User: How can a small helical binder cover a site that mixes exposed nonpolar side chains with charged ones? The target is a predicted HicB-family nuclease of the RNase H fold from Candidatus Kentron, and the binder has 84 residues.

Target: MKLKILFHQAEEGGFWAEIPGLPGCISEGDDFDETLANIREAAEGWIAVATDRALSREKSSEKAQVAEIEL

Starting binder: SEQKYLNIAANFSAVLQRLMEIARHDPAPEGALEEGIRYFEEEGQKAIDALAAEIPENGRRLRRIIKAILRILRMLLREARANQ

Predicted starting complex, target first:
Amino acid sequence: MKLKILFHQAEEGGFWAEIPGLPGCISEGDDFDETLANIREAAEGWIAVATDRALSREKSSEKAQVAEIEL
Amino acid sequence: SEQKYLNIAANFSAVLQRLMEIARHDPAPEGALEEGIRYFEEEGQKAIDALAAEIPENGRRLRRIIKAILRILRMLLREARANQ
């Protein structure tokens, strides 16, 4: 699965990127490859925390079950 | 600790999300953007220093996020001022 991102050139030089599908997921870098690696790391963290927080809210539900998939 | 970094980064990300939503609905968002920039500058640096004191790499990781946040906020503020 591929996740689309927006790349921006910073006024002071370098780049920053954001992921429209993950609001607030943002990072920066000095070149394209560095920025791409940095936003990938940010996305993994964003999803991990969002998932953990959603699961914490579900712990009050006695009938919900957790399963995993790979994309 | 990885979990500590992730939670702190997510908290800043959530504040950014709320600030951008406020700015999108406010016809004159300069004050909110200015206040947001001060918040990220001040609280961002405190969090960076705290993480770096434990694991230097986590301070650098958060600094990248804070820097990106400030870049987008300063861009939005400049655009808001140009529309005045």
């Amino acid at each position: 699965m591929k996740l689309k991102i927006l790349f921006h050139q910073a006024e002071e030089g370098g780049f920053w990127a954001e992921i429209p599908g993950l609001p607030g997921c943002i990072s920066e870098g000095d070149d394209f490859d560095e920025t791409l690696a940095n936003i990938r790391e940010a996305a993994e963290g964003w999803i991990a925390v969002a998932t953990d927080r959603a699961l914490s809210r579900e712990k009050s539900s006695e009938k919900a079950q957790v399963a995993e998939i790979e994309l | 600790s990885e979990q500590k970094y992730l939670n702190i980064a997510a908290n800043f990300s959530a504040v950014l999300q709320r600030l951008m939503e406020i700015a999108r609905h406010d016809p004159a968002p300069e004050g909110a953007l200015e206040e947001g920039i001060r918040y990220f500058e001040e609280e961002g640096q405190k969090a960076i220093d705290a993480l770096a004191a434990e694991i230097p790499e986590n301070g650098r990781r958060l600094r990248r996020i804070i820097k990106a946040i400030l870049r987008i906020l300063r861009m939005l503020l400049r655009e808001a001022r140009a529309n005045q």

Model: It has to shield greasy surface while leaving charges a partner or access to water. Binder helix 1 lies along target G24, V49 and R53, while helix 3 crosses target W16 and I26 among several glutamates. All structures and binding outcomes here are computed, and none is an experimental measurement. Each variant is compared with the baseline, the best design up to that point.

User: What's the binding outcome of A68K+R71I?

Model: A predicted reduction. Binder A68 sits against target I26, S27 and E28, while R71 forms salt bridges with target E12 and E28. The variant has no reliable placement. Lysine may crowd the space alanine occupies, but the two mutations' effects can't be separated.

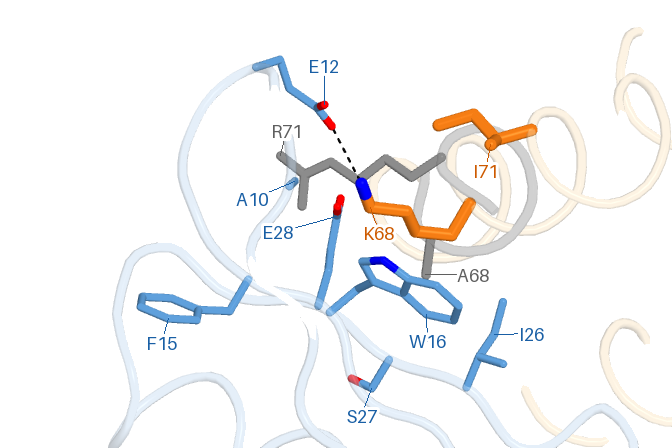
A68K+R71I near target W16, I26 and E28, with old side chains gray, new ones orange and target residues blue. Only one of the repeated predictions is pictured each time, with dashes for its possible hydrogen bonds; the text counts only contacts that most of the models share.

User: Any binding penalty from Q3E+A10F?

Model: None; it's a large predicted bonus. Binder A10 touches only target V49, whereas F10 reaches target W46, V49, A50 and R53. Binder Q3 grazes target D52, and E3 has no lasting contact. The ring covering nonpolar surface is the likelier cause, though it isn't tested alone. Both mutations enter the baseline.

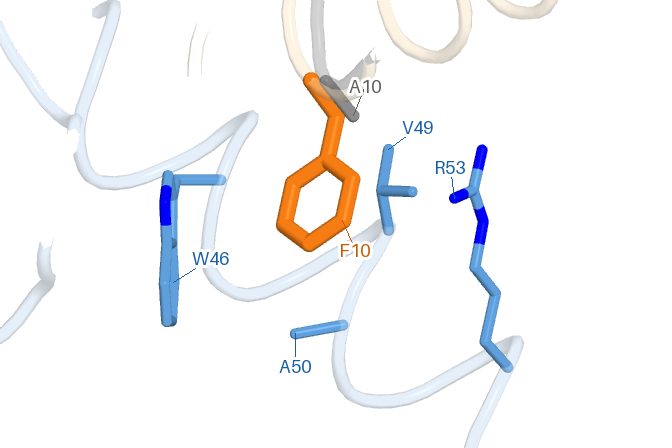
A10F beside target W46, V49, A50 and R53.

User: Up, down, or flat: how does S13V+I69F affect binding?

Model: Far down, in the prediction. Binder S13 rests on target G24, and I69 skims target I26. With a branched valine and a bulky phenylalanine, no dependable pose emerges, perhaps because one or both lack room.

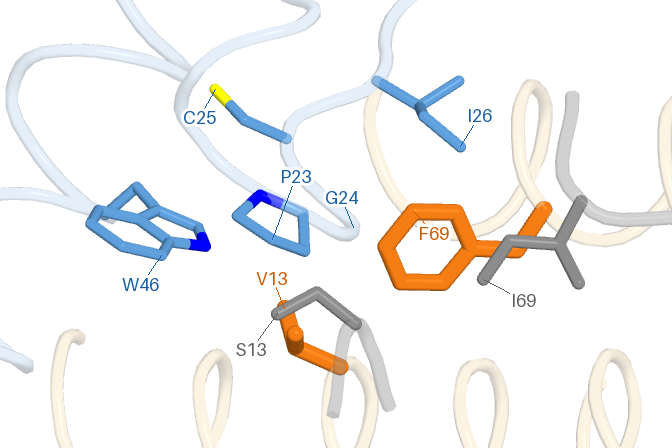
S13V+I69F near target G24, I26 and W46.

User: How does K67R+R71N stack up against the baseline?

Model: Ahead of it in predicted binding, so both carry forward. Binder R67 still touches target E28 but lacks lysine's salt bridge. Binder N71 lies against target W16, giving up arginine's bridges to target E12 and E28 and its hydrogen bond to the target G13 backbone. Exposed salt bridges often contribute little, but these contacts don't clearly explain the gain.

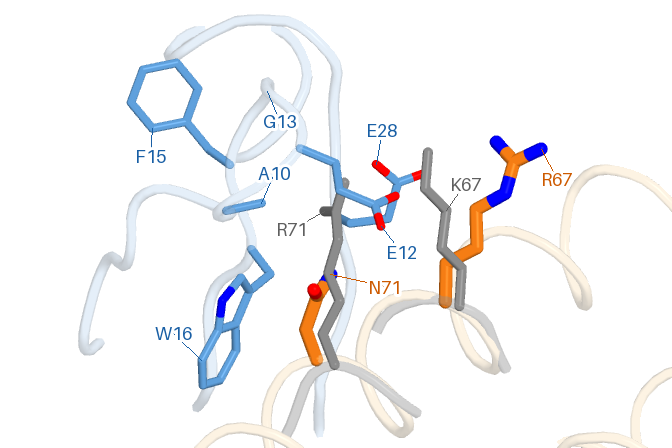
K67R+R71N near target E12, W16 and E28.

User: With Q17H+R78N, does the binder become less sticky?

Model: Yes, it's predicted to be less sticky. Binder H17 keeps glutamine's contact with target P23, but N78 hardly reaches target E11, arginine's salt-bridge partner. Binder N71 and M75 also lose contact with target W16. These losses may matter, though neither mutation is isolated.

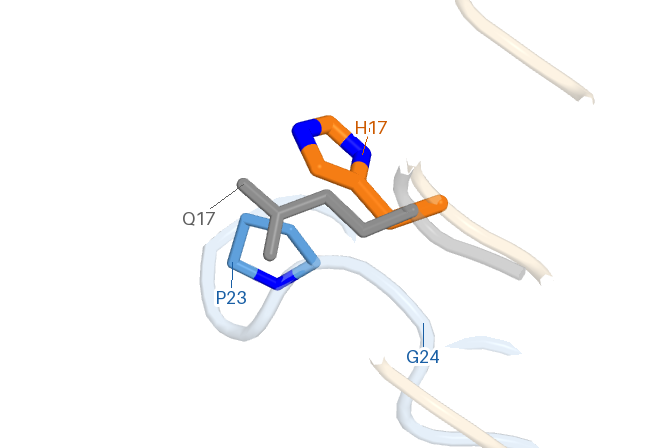
Q17H beside target P23 and G24.

User: What's the binding outcome of L6V?

Model: A large predicted reduction. Binder L6 only brushes target G45 and V49, and the shorter valine makes no consistent contact. Binder R64 also leaves target N38. Such small changes don't readily account for the size of the drop.

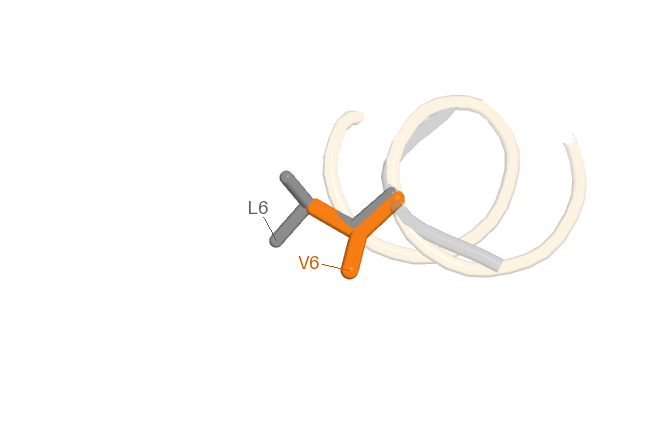
L6V, with the old binder laid onto the new pose.

User: Any binding penalty from Q17I?

Model: Yes, a predicted penalty. Isoleucine keeps glutamine's contact with target P23 and adds target G24, but binder L16 loses target G24 and I26. The new contact may come at the expense of more useful packing next door.

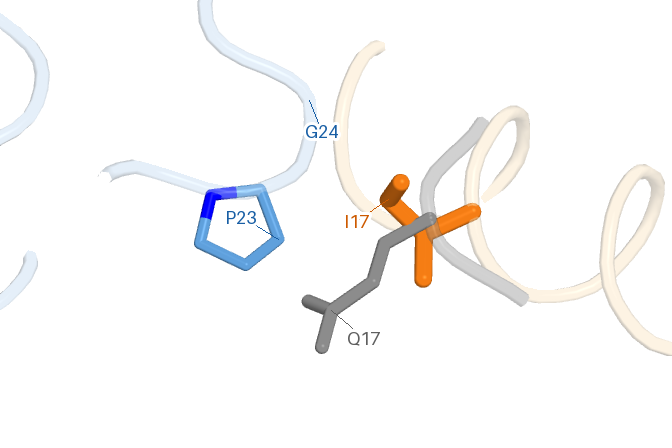
Q17I beside target P23 and G24.

User: Up, down, or flat for N7V+F10L?

Model: Sharply down, as modelled. Valine can't make binder N7's hydrogen bond to target R53, and L10 touches only target G45 and V49, leaving much of the ring's patch. The binder shifts, and its N11 also loses target R53. Either mutation could be responsible.

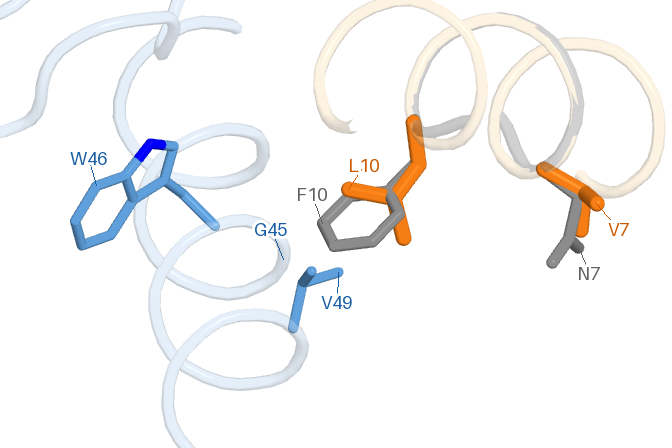
N7V+F10L near target G45, W46 and V49, with the old binder laid onto the new pose.

User: How does F10Y+I65M compare with the baseline?

Model: Far behind it in predicted binding. Binder Y10 meets the same target residues as phenylalanine, and M65, like isoleucine, only grazes the area around target I26. The contacts leave this unexplained; burying tyrosine's hydroxyl or accommodating methionine might be costly.

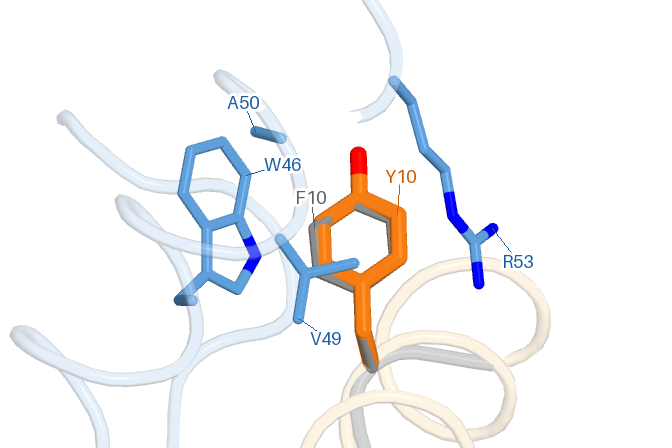
F10Y beside target W46, V49, A50 and R53.

User: Does N11W make the binder less sticky?

Model: Yes, predicted binding weakens. Binder N11 hydrogen-bonds to target R53, whereas tryptophan finds no stable partner. The pose moves, with binder N7 losing target R53 and F10 losing target W46 and A50. The small amide probably helps hold helix 1 in position.

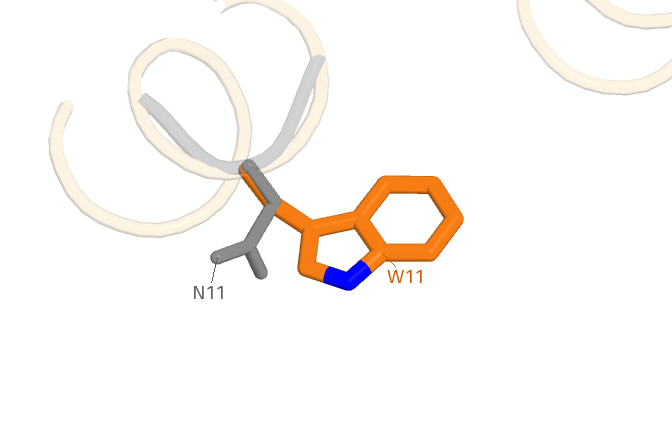
N11W, with the old binder laid onto the new pose.

User: What does A68Q do to binding?

Model: It brings a large predicted reduction. Binder A68 fits against the target strand at I26, S27 and E28, and glutamine leaves the binder without a convincing placement. This single mutation suggests that there is little room beyond a methyl group, consistent with the earlier lysine variant.

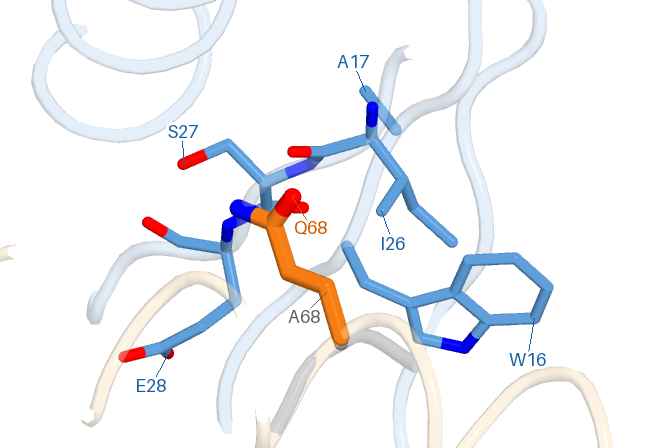
A68Q near target I26, S27 and E28, with the variant laid onto the earlier design's pose.

User: Any binding penalty from F10Q?

Model: Yes, a heavy predicted penalty. Glutamine touches only target G45, abandoning the ring's patch on target W46, V49, A50 and R53. The binder shifts, and its N7 and N11 lose their hydrogen bonds to target R53. This supports a role for F10 as a nonpolar anchor.

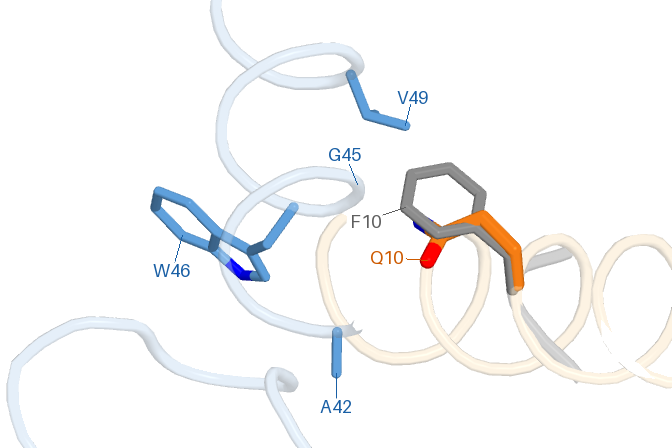
F10Q near target G45, W46 and V49, with the old binder laid onto the new pose.

User: Up, down, or flat with L16M?

Model: Predicted binding goes far down. Binder L16 contacts target G24 and I26, while methionine keeps only I26. Binder S13 gains a hydrogen bond to the target G24 backbone, apparently too little compensation. Leucine's branched shape may fit better than a flexible chain.

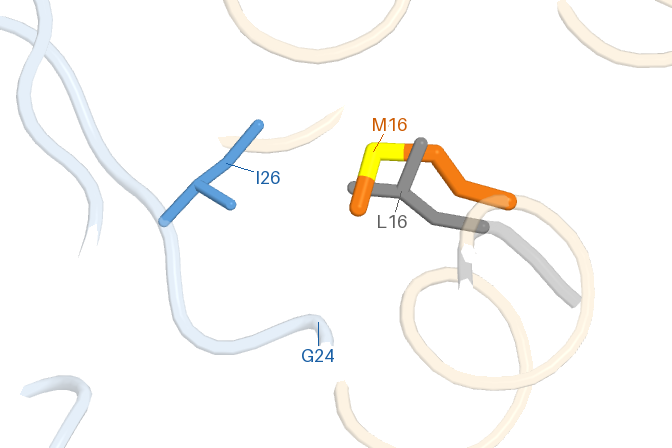
L16M beside target G24 and I26.

User: How does L6T+R67Y stack up against the baseline?

Model: Far behind it, by prediction. Binder L6 lightly touches target G45 and V49, and R67 lies against target E28. The variant can't be placed with confidence. Losing nonpolar bulk at one position or positive charge at the other could contribute.

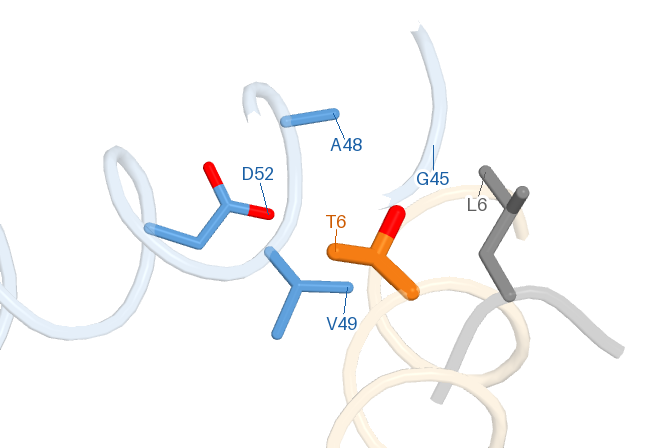
L6T near target G45, A48, V49 and D52.

User: With I72K, does the binder become less sticky?

Model: No, it's predicted to become much stickier. Binder K72 keeps isoleucine's contacts with target W16 and I26 and adds a salt bridge to target E18. Its hydrocarbon stem plausibly covers the nonpolar surface while its charged tip reaches the acid. Binder M75 also gains target H8, and S13 hydrogen-bonds to the target G24 backbone. I72K joins the baseline.

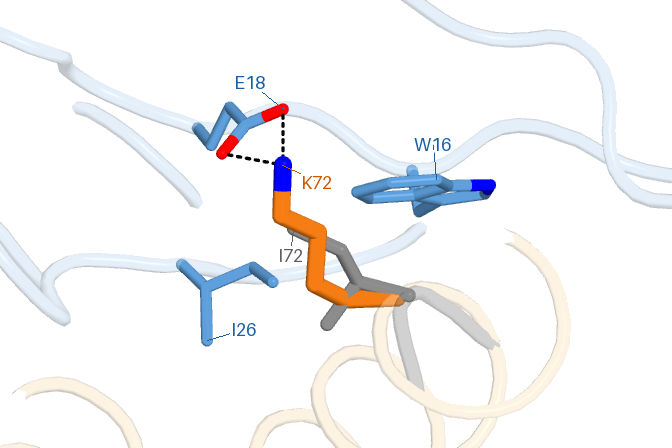
I72K beside target W16, E18 and I26.

User: What's the binding outcome of L16V+A68K?

Model: A large predicted reduction, with no trustworthy pose. Binder L16 and A68 both rest on target I26 in the baseline. Valine may fall short while lysine crowds the strand, though their separate shares are unknown.

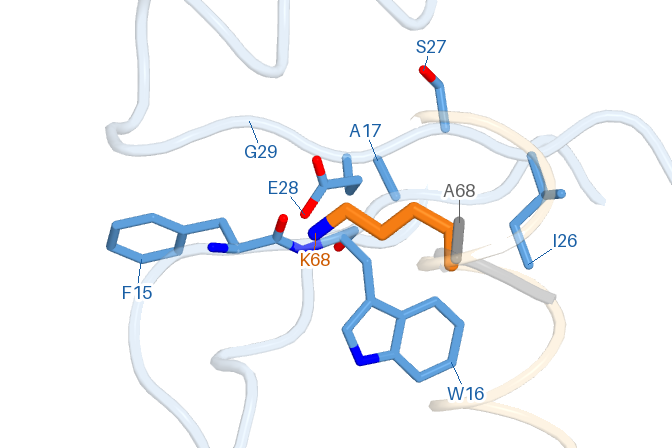
A68K near target I26, S27 and E28, with the variant laid onto the earlier design's pose.

User: Any binding penalty from K72E+R78H?

Model: Yes, a severe predicted penalty. Binder K72 and R78 pair with target E18 and E11, respectively, and the variant has no well-defined placement. Glutamate would probably repel target E18, while histidine is shorter than arginine and mostly neutral, so both may hurt.

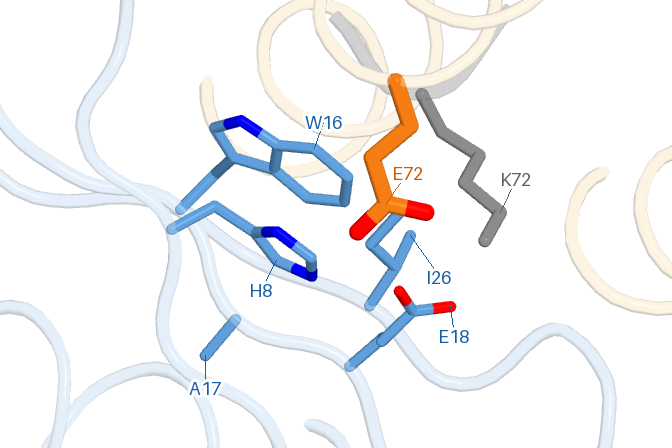
K72E near target W16, E18 and I26, with the variant laid onto the earlier design's pose.

User: Which design ranks best overall?

Model: The one carrying Q3E+A10F+K67R+R71N+I72K. Its predicted binding is far better than the starting binder's, and its interface is modelled with confidence.

Its sequence: SEEKYLNIAFNFSAVLQRLMEIARHDPAPEGALEEGIRYFEEEGQKAIDALAAEIPENGRRLRRIIRAILNKLRMLLREARANQ

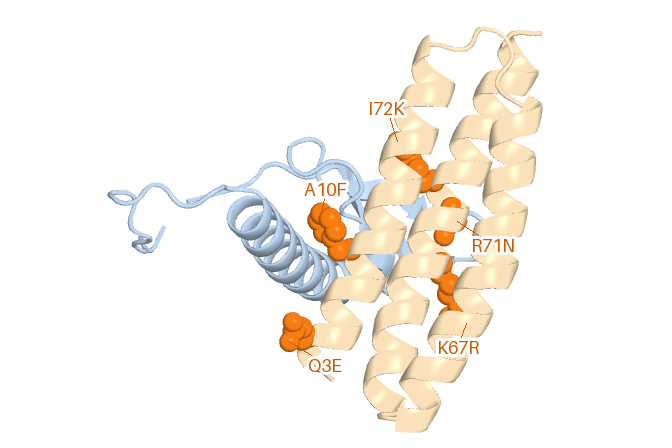
The whole final complex, with the target pale blue, the binder pale orange and side chains that differ from the start as orange spheres.

User: What does this target want from a binder?

Model: On binder helix 1, the predictions favor phenylalanine at 10 against target W46, V49, A50 and R53, with asparagines at 7 and 11 to hydrogen-bond to that arginine. They prefer leucine at 16 over target G24 and I26, glutamine at 17, and leucine at 6 despite its sparse contacts.

On helix 3, they favor tiny alanine at 68 and lysine at 72, spanning target W16 and I26 to reach E18. Binder R67 and N71 are supported only as a pair, and the case for R78 opposite target E11 also rests on double mutations.

They argue against bulk at binder position 68, polar replacements at 10, tryptophan at 11 and, less directly, negative charge at 72. Close fit appears to matter more than simply adding contacts or salt bridges.